Substitutions in a nanobody directed at the glycerol operon regulatory protein

Target, the glycerol operon regulatory protein: MRSVDRAVSVLEILARLGEAGVTEIAVELGVHKSTAFRLLGVLENRGLVAQTKDRGKYHLGAGVLRLAGRRPCASTSRRRASRSAGSSPTSWVRR

Starting nanobody, numbered sequentially along the chain: QVQLQESGGGLVQPGGSLRLSCAASGSIADIFRMGWYRQPPGKQREWVATIFLNGRTEYADSVKGRFAISRDNAKNTVYLQMNDLKPEDTAVYYCNAPTEDGDSWGQGTQVTVSS

A model of the two together, with the target as the first chain:
């Protein structure tokens, strides 16, 4: 499953760096530039990365936002109580 | 490296149509995206449209609904159908494909929309 692992790594590298060129991605992955180029092409075809023409660098594409939008937001607790003070619970506890 | 040659440009009246062709020197079946750009007189080159290997297309806002990009892998050719042309569409149109060392560009074809 090396190709799948490498494709995921490209996404993680771009999340960390913000943007990177083919050579930078190849160095981060420890692969030849042609391999990095093919990985980026597959990801771009699916919209998971994008390249601006003027800079020649890749960044995460809108497809990542689409995938993230289907994730349930089930995390805890720490919700908005931390934002609005003066709520009942806080004043009850404090008193 | 793929070599690209554009054709199909010309003089057309406003509201008219043209179809540009971009012939590649080799197979485009494995090229993940190909695009059209244009350079209006006295301005910088600007992006027009992109087609991806899976058939997905993207367009600049200024041409959405009027232009259609397509590809024919058997002929190693990408097309730009331009409808409802306006004077501001006057430009040299370039075909583009990525390579691992940067992009390959054609020599361009002139489109002039004149009332």
């Amino acid at each position: 499953m090396r190709s799948v692992d490498r494709a995921v790594s490209v996404l993680e590298i771009l999340a960390r760096l913000g943007e990177a060129g083919v050579t930078e991605i190849a160095v981060e992955l420890g692969v030849h530039k042609s391999t990095a180029f093919r990985l980026l092409g597959v990801l771009e075809n699916r919209g998971l990365v994008a390249q601006t023409k003027d800079r020649g660098k890749y960044h995460l594409g809108a497809g990542v936002l689409r995938l993230a939008g289907r994730r349930p937001c089930a995390s805890t607790s720490r919700r908005r109580a931390s934002r609005s003070a003066g709520s009942s619970p806080t004043s009850w506890v404090r008193r | 490296q793929v070599q690209l040659q554009e054709s199909g440009g010309g003089l057309v009246q406003p509201g008219g149509s043209l179809r540009l062709s971009c012939a590649a020197s080799g197979s485009i079946a494995d090229i993940f995206r190909m695009g059209w750009y244009r350079q209006p007189p006295g301005k910088q080159r600007e992006w027009v449209a992109t087609i991806f290997l899976n058939g997905r297309t993207e367009y600049a806002d200024s041409v959405k609904g009027r232009f259609a990009i397509s590809r024919d892998n058997a002929k190693n050719t990408v097309y730009l159908q331009m409808n409802d042309l306006k004077p501001e569409d006057t430009a040299v149109y370039y075909c583009n494909a990525p390579t691992e060392d940067g992009d390959s560009w054609g020599q361009g074809t002139q489109v002039t929309v004149s009332s």

Every structure and binding outcome here comes from computation, not experiment.

Mutant 1. The variant carrying p.Glu100Pro and p.Asp103Asn was predicted to associate about as readily as the starting design, which remained the incumbent. In CDR3, Glu100 had packed against target Ser34 and Phe37, whereas proline reached only Phe37. Position 103 made no lasting contact in either form, and binder Phe32 gained packing on target Arg38.

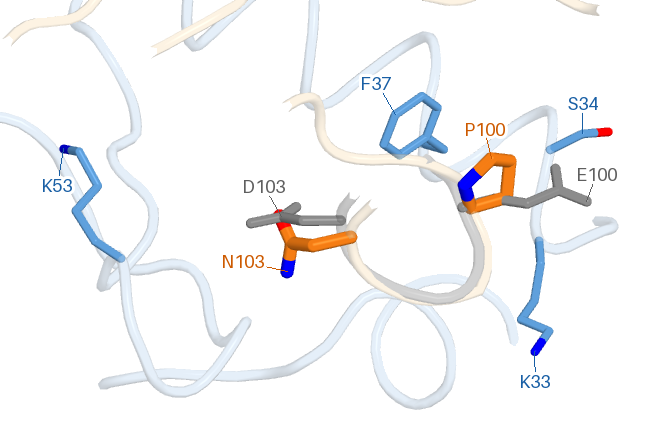
Substitutions p.Glu100Pro and p.Asp103Asn near target Lys33, Ser34 and Phe37, with old side chains gray, new ones orange and target residues blue. In every panel, a dashed line is a polar contact in that particular model; some don't hold up in repeat predictions, and the text doesn't count them.

Mutant 2. The changes were p.Phe52Leu and p.Leu53Pro, and the modelled hold on the target was looser. No reliable pose emerged. In the incumbent's CDR2, Phe52 lay against target Glu44 and Asn45, and the Leu53 backbone hydrogen-bonded to Asn45. Leucine offers less flat surface than phenylalanine, and proline restricts the backbone, so either could have been responsible.

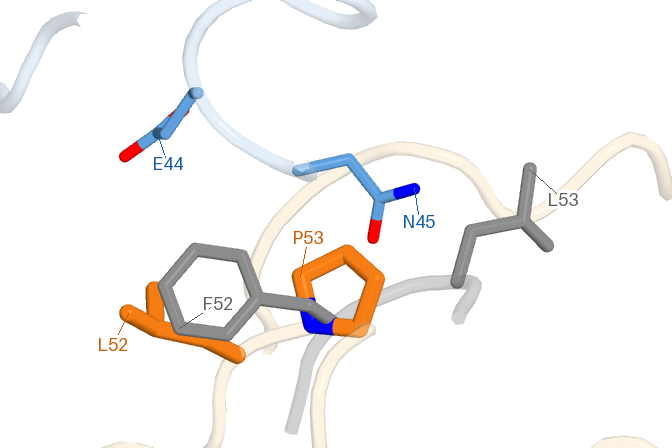
Substitutions p.Phe52Leu and p.Leu53Pro beside target Glu44 and Asn45.

Mutant 3. With p.Asn54Gln, p.Asp101Tyr and p.Asp103Glu, the complex was expected to form less readily, and its geometry was uncertain. Asn54 of CDR2 had packed on target Asn45 and shared backbone hydrogen bonds with it, which a longer amide might have disturbed. Tyrosine also removed the charge behind Asp101's salt bridge to target Lys33. Position 103 had no steady contact to lose.

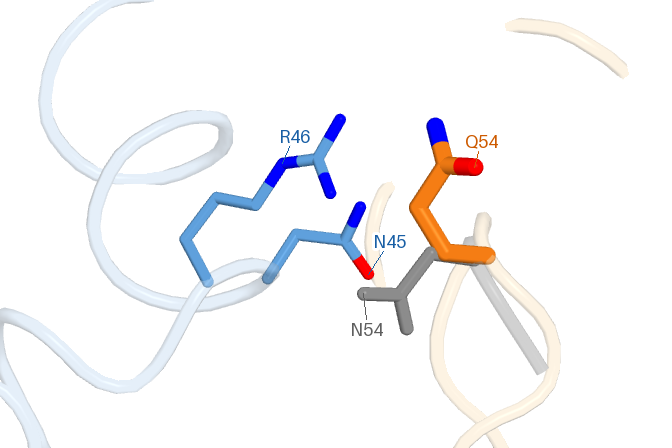
Substitution p.Asn54Gln beside target Asn45 and Arg46.

Mutant 4. Grafting p.Leu53Arg, p.Glu100Asp and p.Asp103Glu onto the incumbent greatly loosened its predicted grip. The mutant could not be placed with confidence. Arginine introduced a charge beside the backbone bond to target Asn45, and aspartate shortened a side chain that had rested on target Ser34 and Phe37, but their effects were not separable.

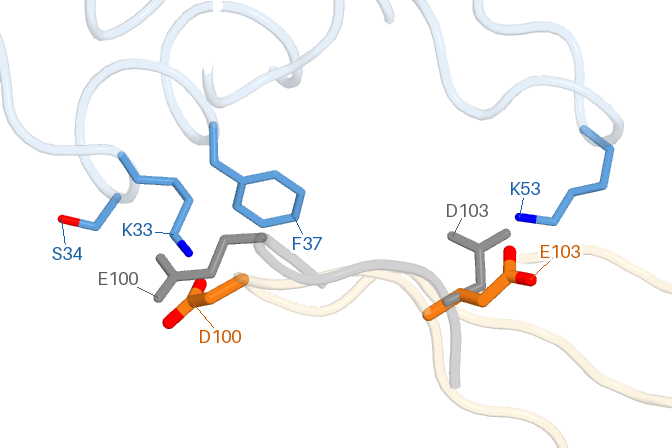
Substitutions p.Glu100Asp and p.Asp103Glu, laid onto the earlier pose, near target Lys33, Ser34, Phe37 and Lys53.

Mutant 5. Swapped into the incumbent, p.Leu53Val and p.Pro98Gly severely impaired computed binding, leaving no dependable pose. Glycine removed the CDR3 ring that had packed on target Phe37 and probably made the loop more flexible. Valine, branched close to the backbone, may also have disturbed the hydrogen bond from position 53 to target Asn45.

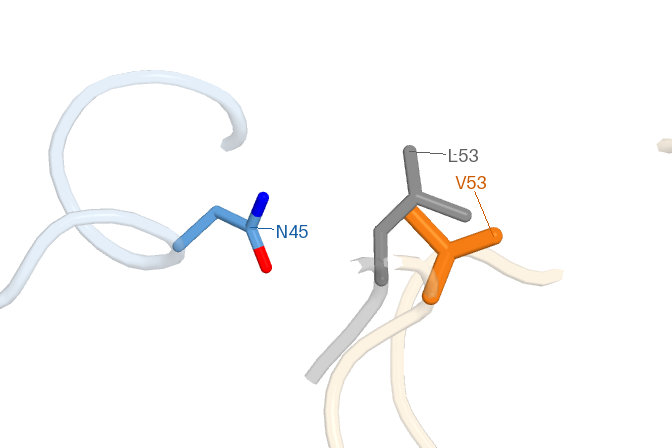
Substitution p.Leu53Val beside target Asn45.

Mutant 6. Edited by p.Phe32Arg and p.Arg33Asp, the nanobody was predicted to bind far less strongly. In CDR1, Phe32 had covered target Gly41 and Val42, while Arg33 had formed a salt bridge with target Glu44 and a hydrogen bond with target Gln51. No trustworthy pose resulted, but losing an aromatic face and setting an acid opposite Glu44 were both plausible causes.

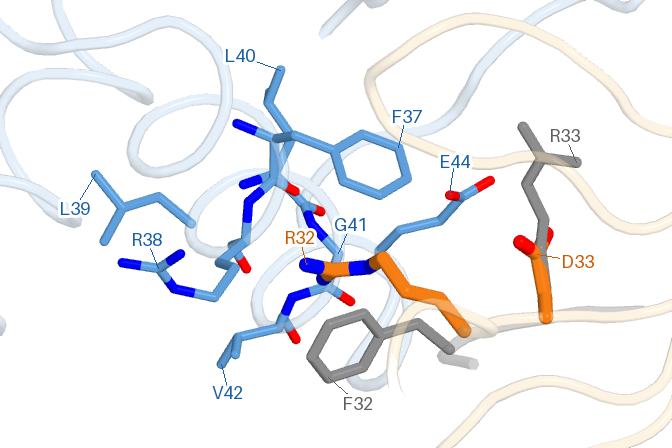
Substitutions p.Phe32Arg and p.Arg33Asp, laid onto the earlier pose, near target Phe37, Gly41, Val42 and Glu44.

Mutant 7. The variant bearing p.Arg33Leu and p.Leu53Tyr associated far less readily in the prediction, and its placement was unresolved. Leucine could supply neither the salt bridge to target Glu44 nor the side-chain hydrogen bond to target Gln51. Tyrosine added bulk near target Asn45, with an effect that this pairing could not reveal.

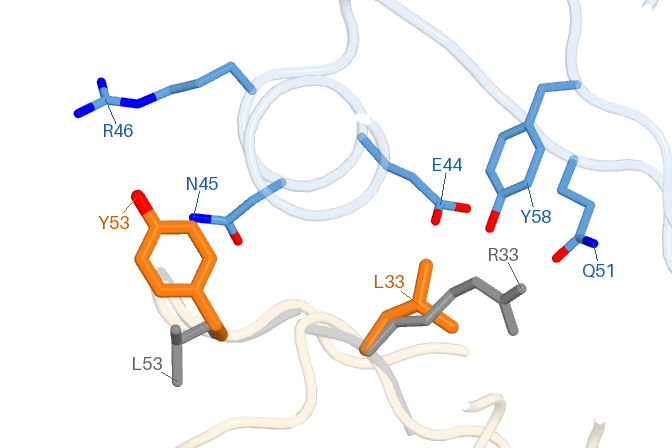
Substitutions p.Arg33Leu and p.Leu53Tyr, laid onto the earlier pose, near target Glu44, Asn45 and Gln51.

Mutant 8. The changes were p.Arg33Lys and p.Thr50Gln; the predicted hold was far tighter, and this mutant became the incumbent. Binder Lys33 preserved arginine's contacts with target Glu44 and Gln51. In CDR2, Gln50 grazed target Glu44 and Lys53, where threonine had made no steady contact. Framework Tyr37 gained a hydrogen bond to the backbone of target Lys53, while binder Pro98 lost its packing on target Phe37. A slight reseating may have helped, but neither substitution could be credited alone.

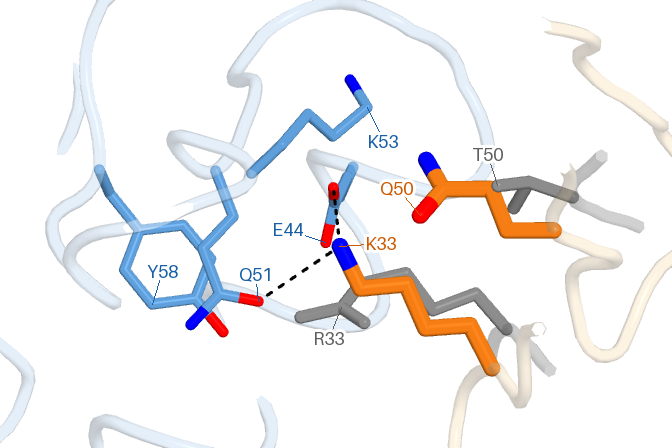
Substitutions p.Arg33Lys and p.Thr50Gln near target Glu44, Gln51, Lys53 and Tyr58.

Mutant 9. With p.Leu53Tyr alone, the complex was expected to form more readily, and the substitution was carried forward. Tyrosine kept the backbone hydrogen bond to target Asn45 and added packing against that residue, presumably because a flat ring suits an amide. In hindsight, this pointed to p.Arg33Leu as the liability in mutant 7, although the backgrounds differed.

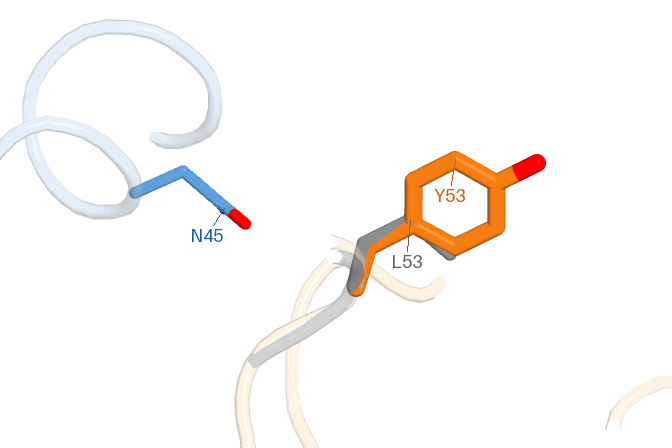
Substitution p.Leu53Tyr beside target Asn45, with the old binder laid onto the new pose.

Mutant 10. Grafting on p.Glu100Pro and p.Asp103Leu improved the modelled grip, and both were retained. Proline again kept target Phe37 and gave up Ser34, while Leu103 brushed target Gln51, which aspartate had not steadily reached. Since proline with Asn103 had brought no gain in an earlier background, a nonpolar residue at 103 may have helped, though so faint a contact explained little.

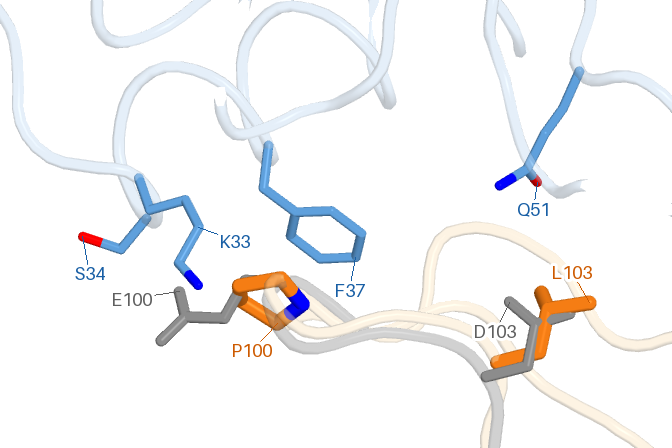
Substitutions p.Glu100Pro and p.Asp103Leu near target Ser34, Phe37 and Gln51.

Mutant 11. Swapped into the incumbent, p.Phe32Trp impaired predicted binding and was set aside. Phe32 had by then packed on target Phe37, Arg38 and Gly41, with a backbone hydrogen bond to Asn45. Tryptophan kept Phe37 and Gly41, exchanged the others for target Glu44 and Tyr58, and hydrogen-bonded to Glu44. Binder Tyr53 and Asn54 also lost backbone bonds to target Asn45, suggesting that the larger ring was accommodated at the expense of CDR2.

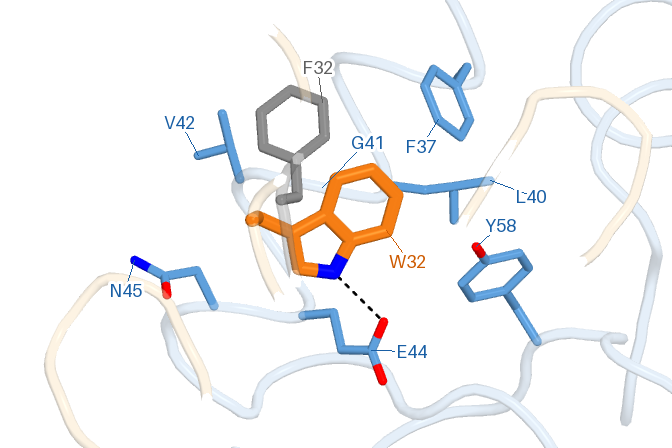
Substitution p.Phe32Trp among target Phe37, Gly41, Glu44, Asn45 and Tyr58.

Mutant 12. Edited by p.Phe32Trp, p.Pro100Met and p.Leu103Phe together, the nanobody was predicted to bind more strongly and became the incumbent. Trp32 made the same contacts as in mutant 11, but the backbone bond from binder Asn54 to target Asn45 survived. Met100 extended proline's packing on target Phe37 to target Lys33 and Ser34. Phe103 settled against target Gln51 and Gly56, and the binder's Gly102 backbone gained a hydrogen bond to Gln51. The two CDR3 substitutions evidently either outweighed the cost of tryptophan or let it fit better.

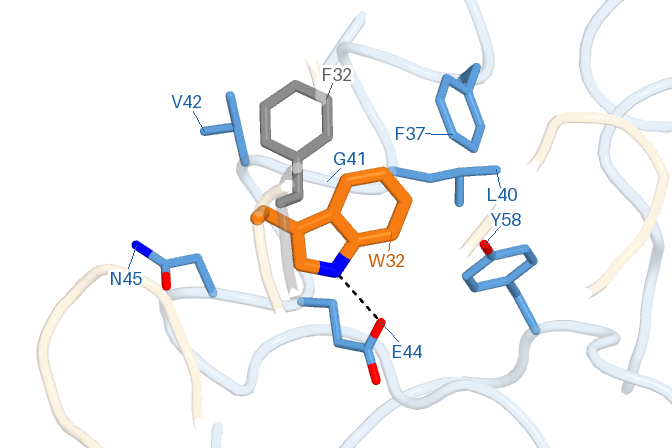
Substitution p.Phe32Trp with target Phe37, Gly41, Glu44, Asn45 and Tyr58 around it.

Mutant 13. The p.Asp30Gln variant was computed to associate about as readily as the incumbent, which was kept. In CDR1, aspartate had packed on target Arg38, whereas glutamine packed on target Phe37. One contact seemingly offset the other, and the negative charge appeared dispensable.

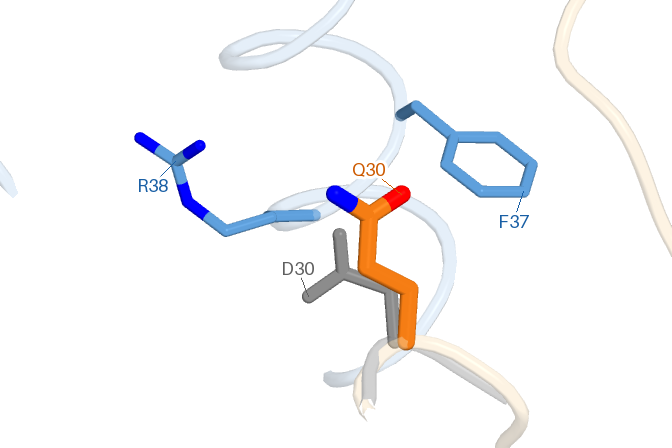
Substitution p.Asp30Gln beside target Phe37 and Arg38.

Mutant 14. The changes were p.Thr57Arg and p.Glu58Met in CDR2; the predicted hold was neither appreciably tighter nor looser, and the incumbent stood. Position 57 made no stable contact with either side chain. Methionine gave up Glu58's salt bridge to target Lys53 and only skimmed that residue. The bridge perhaps contributed little, as is common when water competes for the charges.

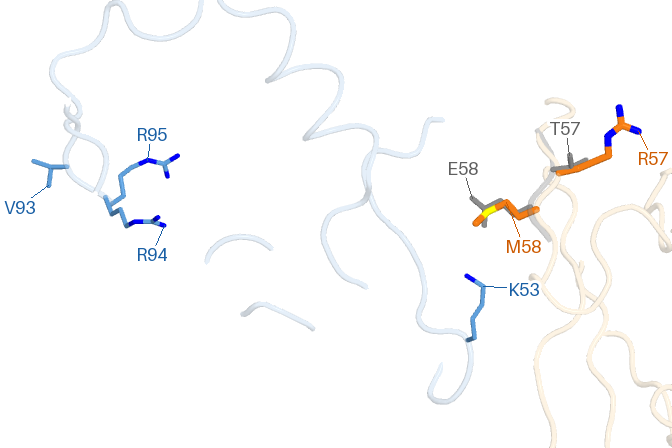
Substitutions p.Thr57Arg and p.Glu58Met shown with target Lys53, Val93, Arg94 and Arg95.

Mutant 15. With p.Lys33His, the complex was expected to form far less readily. Histidine, shorter and mostly neutral, hydrogen-bonded to target Glu44 and Gln51 but lost lysine's salt bridge and packing on Glu44. The pose shifted, and binder Trp32 left target Phe37 and Glu44 for Val42 and Asn45. Together with mutants 6 and 7, this suggested that a long, positively charged side chain here anchored the interface.

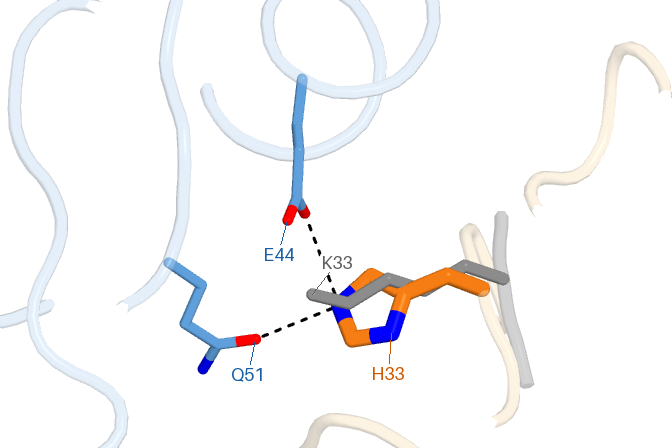
Substitution p.Lys33His beside target Glu44 and Gln51.

Mutant 16. Grafting p.Pro98Ser onto the incumbent greatly weakened its modelled grip, and no convincing pose remained. Proline had been packing on target Phe37 again. Like glycine in mutant 5, serine lacked the ring, so the loss probably reflected reduced nonpolar contact, a less rigid CDR3, or both.

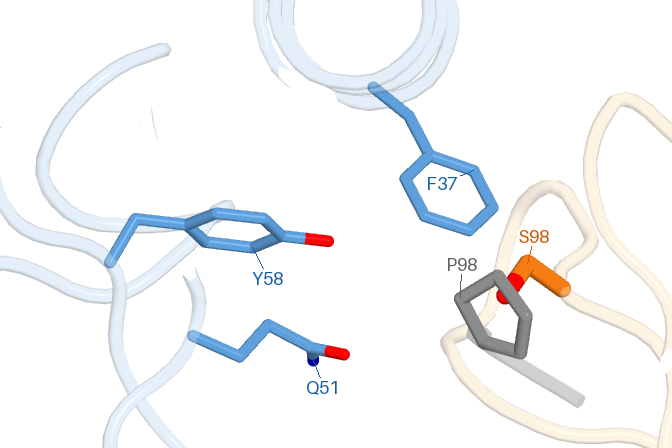
Substitution p.Pro98Ser near target Phe37, Gln51 and Tyr58.

The best design overall was mutant 12, which had a confidently modelled interface and was predicted to bind far better than the starting nanobody. It carried p.Phe32Trp, p.Arg33Lys, p.Thr50Gln, p.Leu53Tyr, p.Glu100Met and p.Asp103Phe.

Its sequence: QVQLQESGGGLVQPGGSLRLSCAASGSIADIWKMGWYRQPPGKQREWVAQIFYNGRTEYADSVKGRFAISRDNAKNTVYLQMNDLKPEDTAVYYCNAPTMDGFSWGQGTQVTVSS

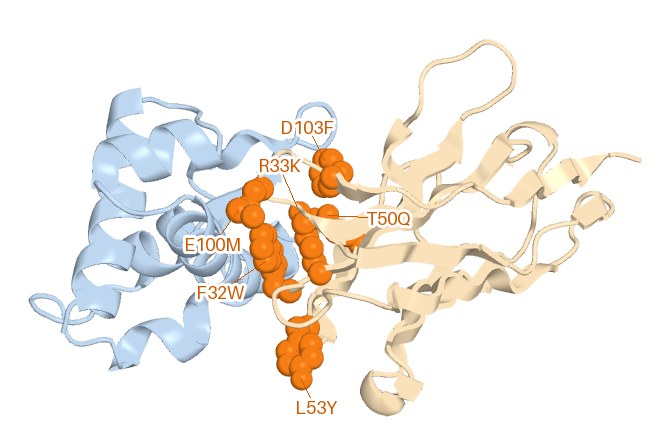
The whole final complex, with the target pale blue, the binder pale orange and side chains that differ from the start as orange spheres.

The predictions favored a binder that met target Glu44 and Gln51 with a long cation at position 33, lysine in the best design, and surrounded target Phe37 with nonpolar groups: an aromatic ring at 32, proline at 98 and methionine at 100. Target Asn45 was best served by binder Phe52, Tyr53 and Asn54, combining flat surfaces with backbone hydrogen bonds. Designs with a bulky nonpolar residue at 103, toward target Gln51 and Gly56, also fared well. Binder Asp101 paired with target Lys33, and framework Tyr37 and Trp47 lay against target Lys53, although none was tested alone. Binder positions 30, 57 and 58 tolerated the replacements tried. The predictions argued against an acidic or neutral residue at 33, against replacing Pro98 with a small flexible residue, and against tryptophan at 32 without the accompanying CDR3 substitutions.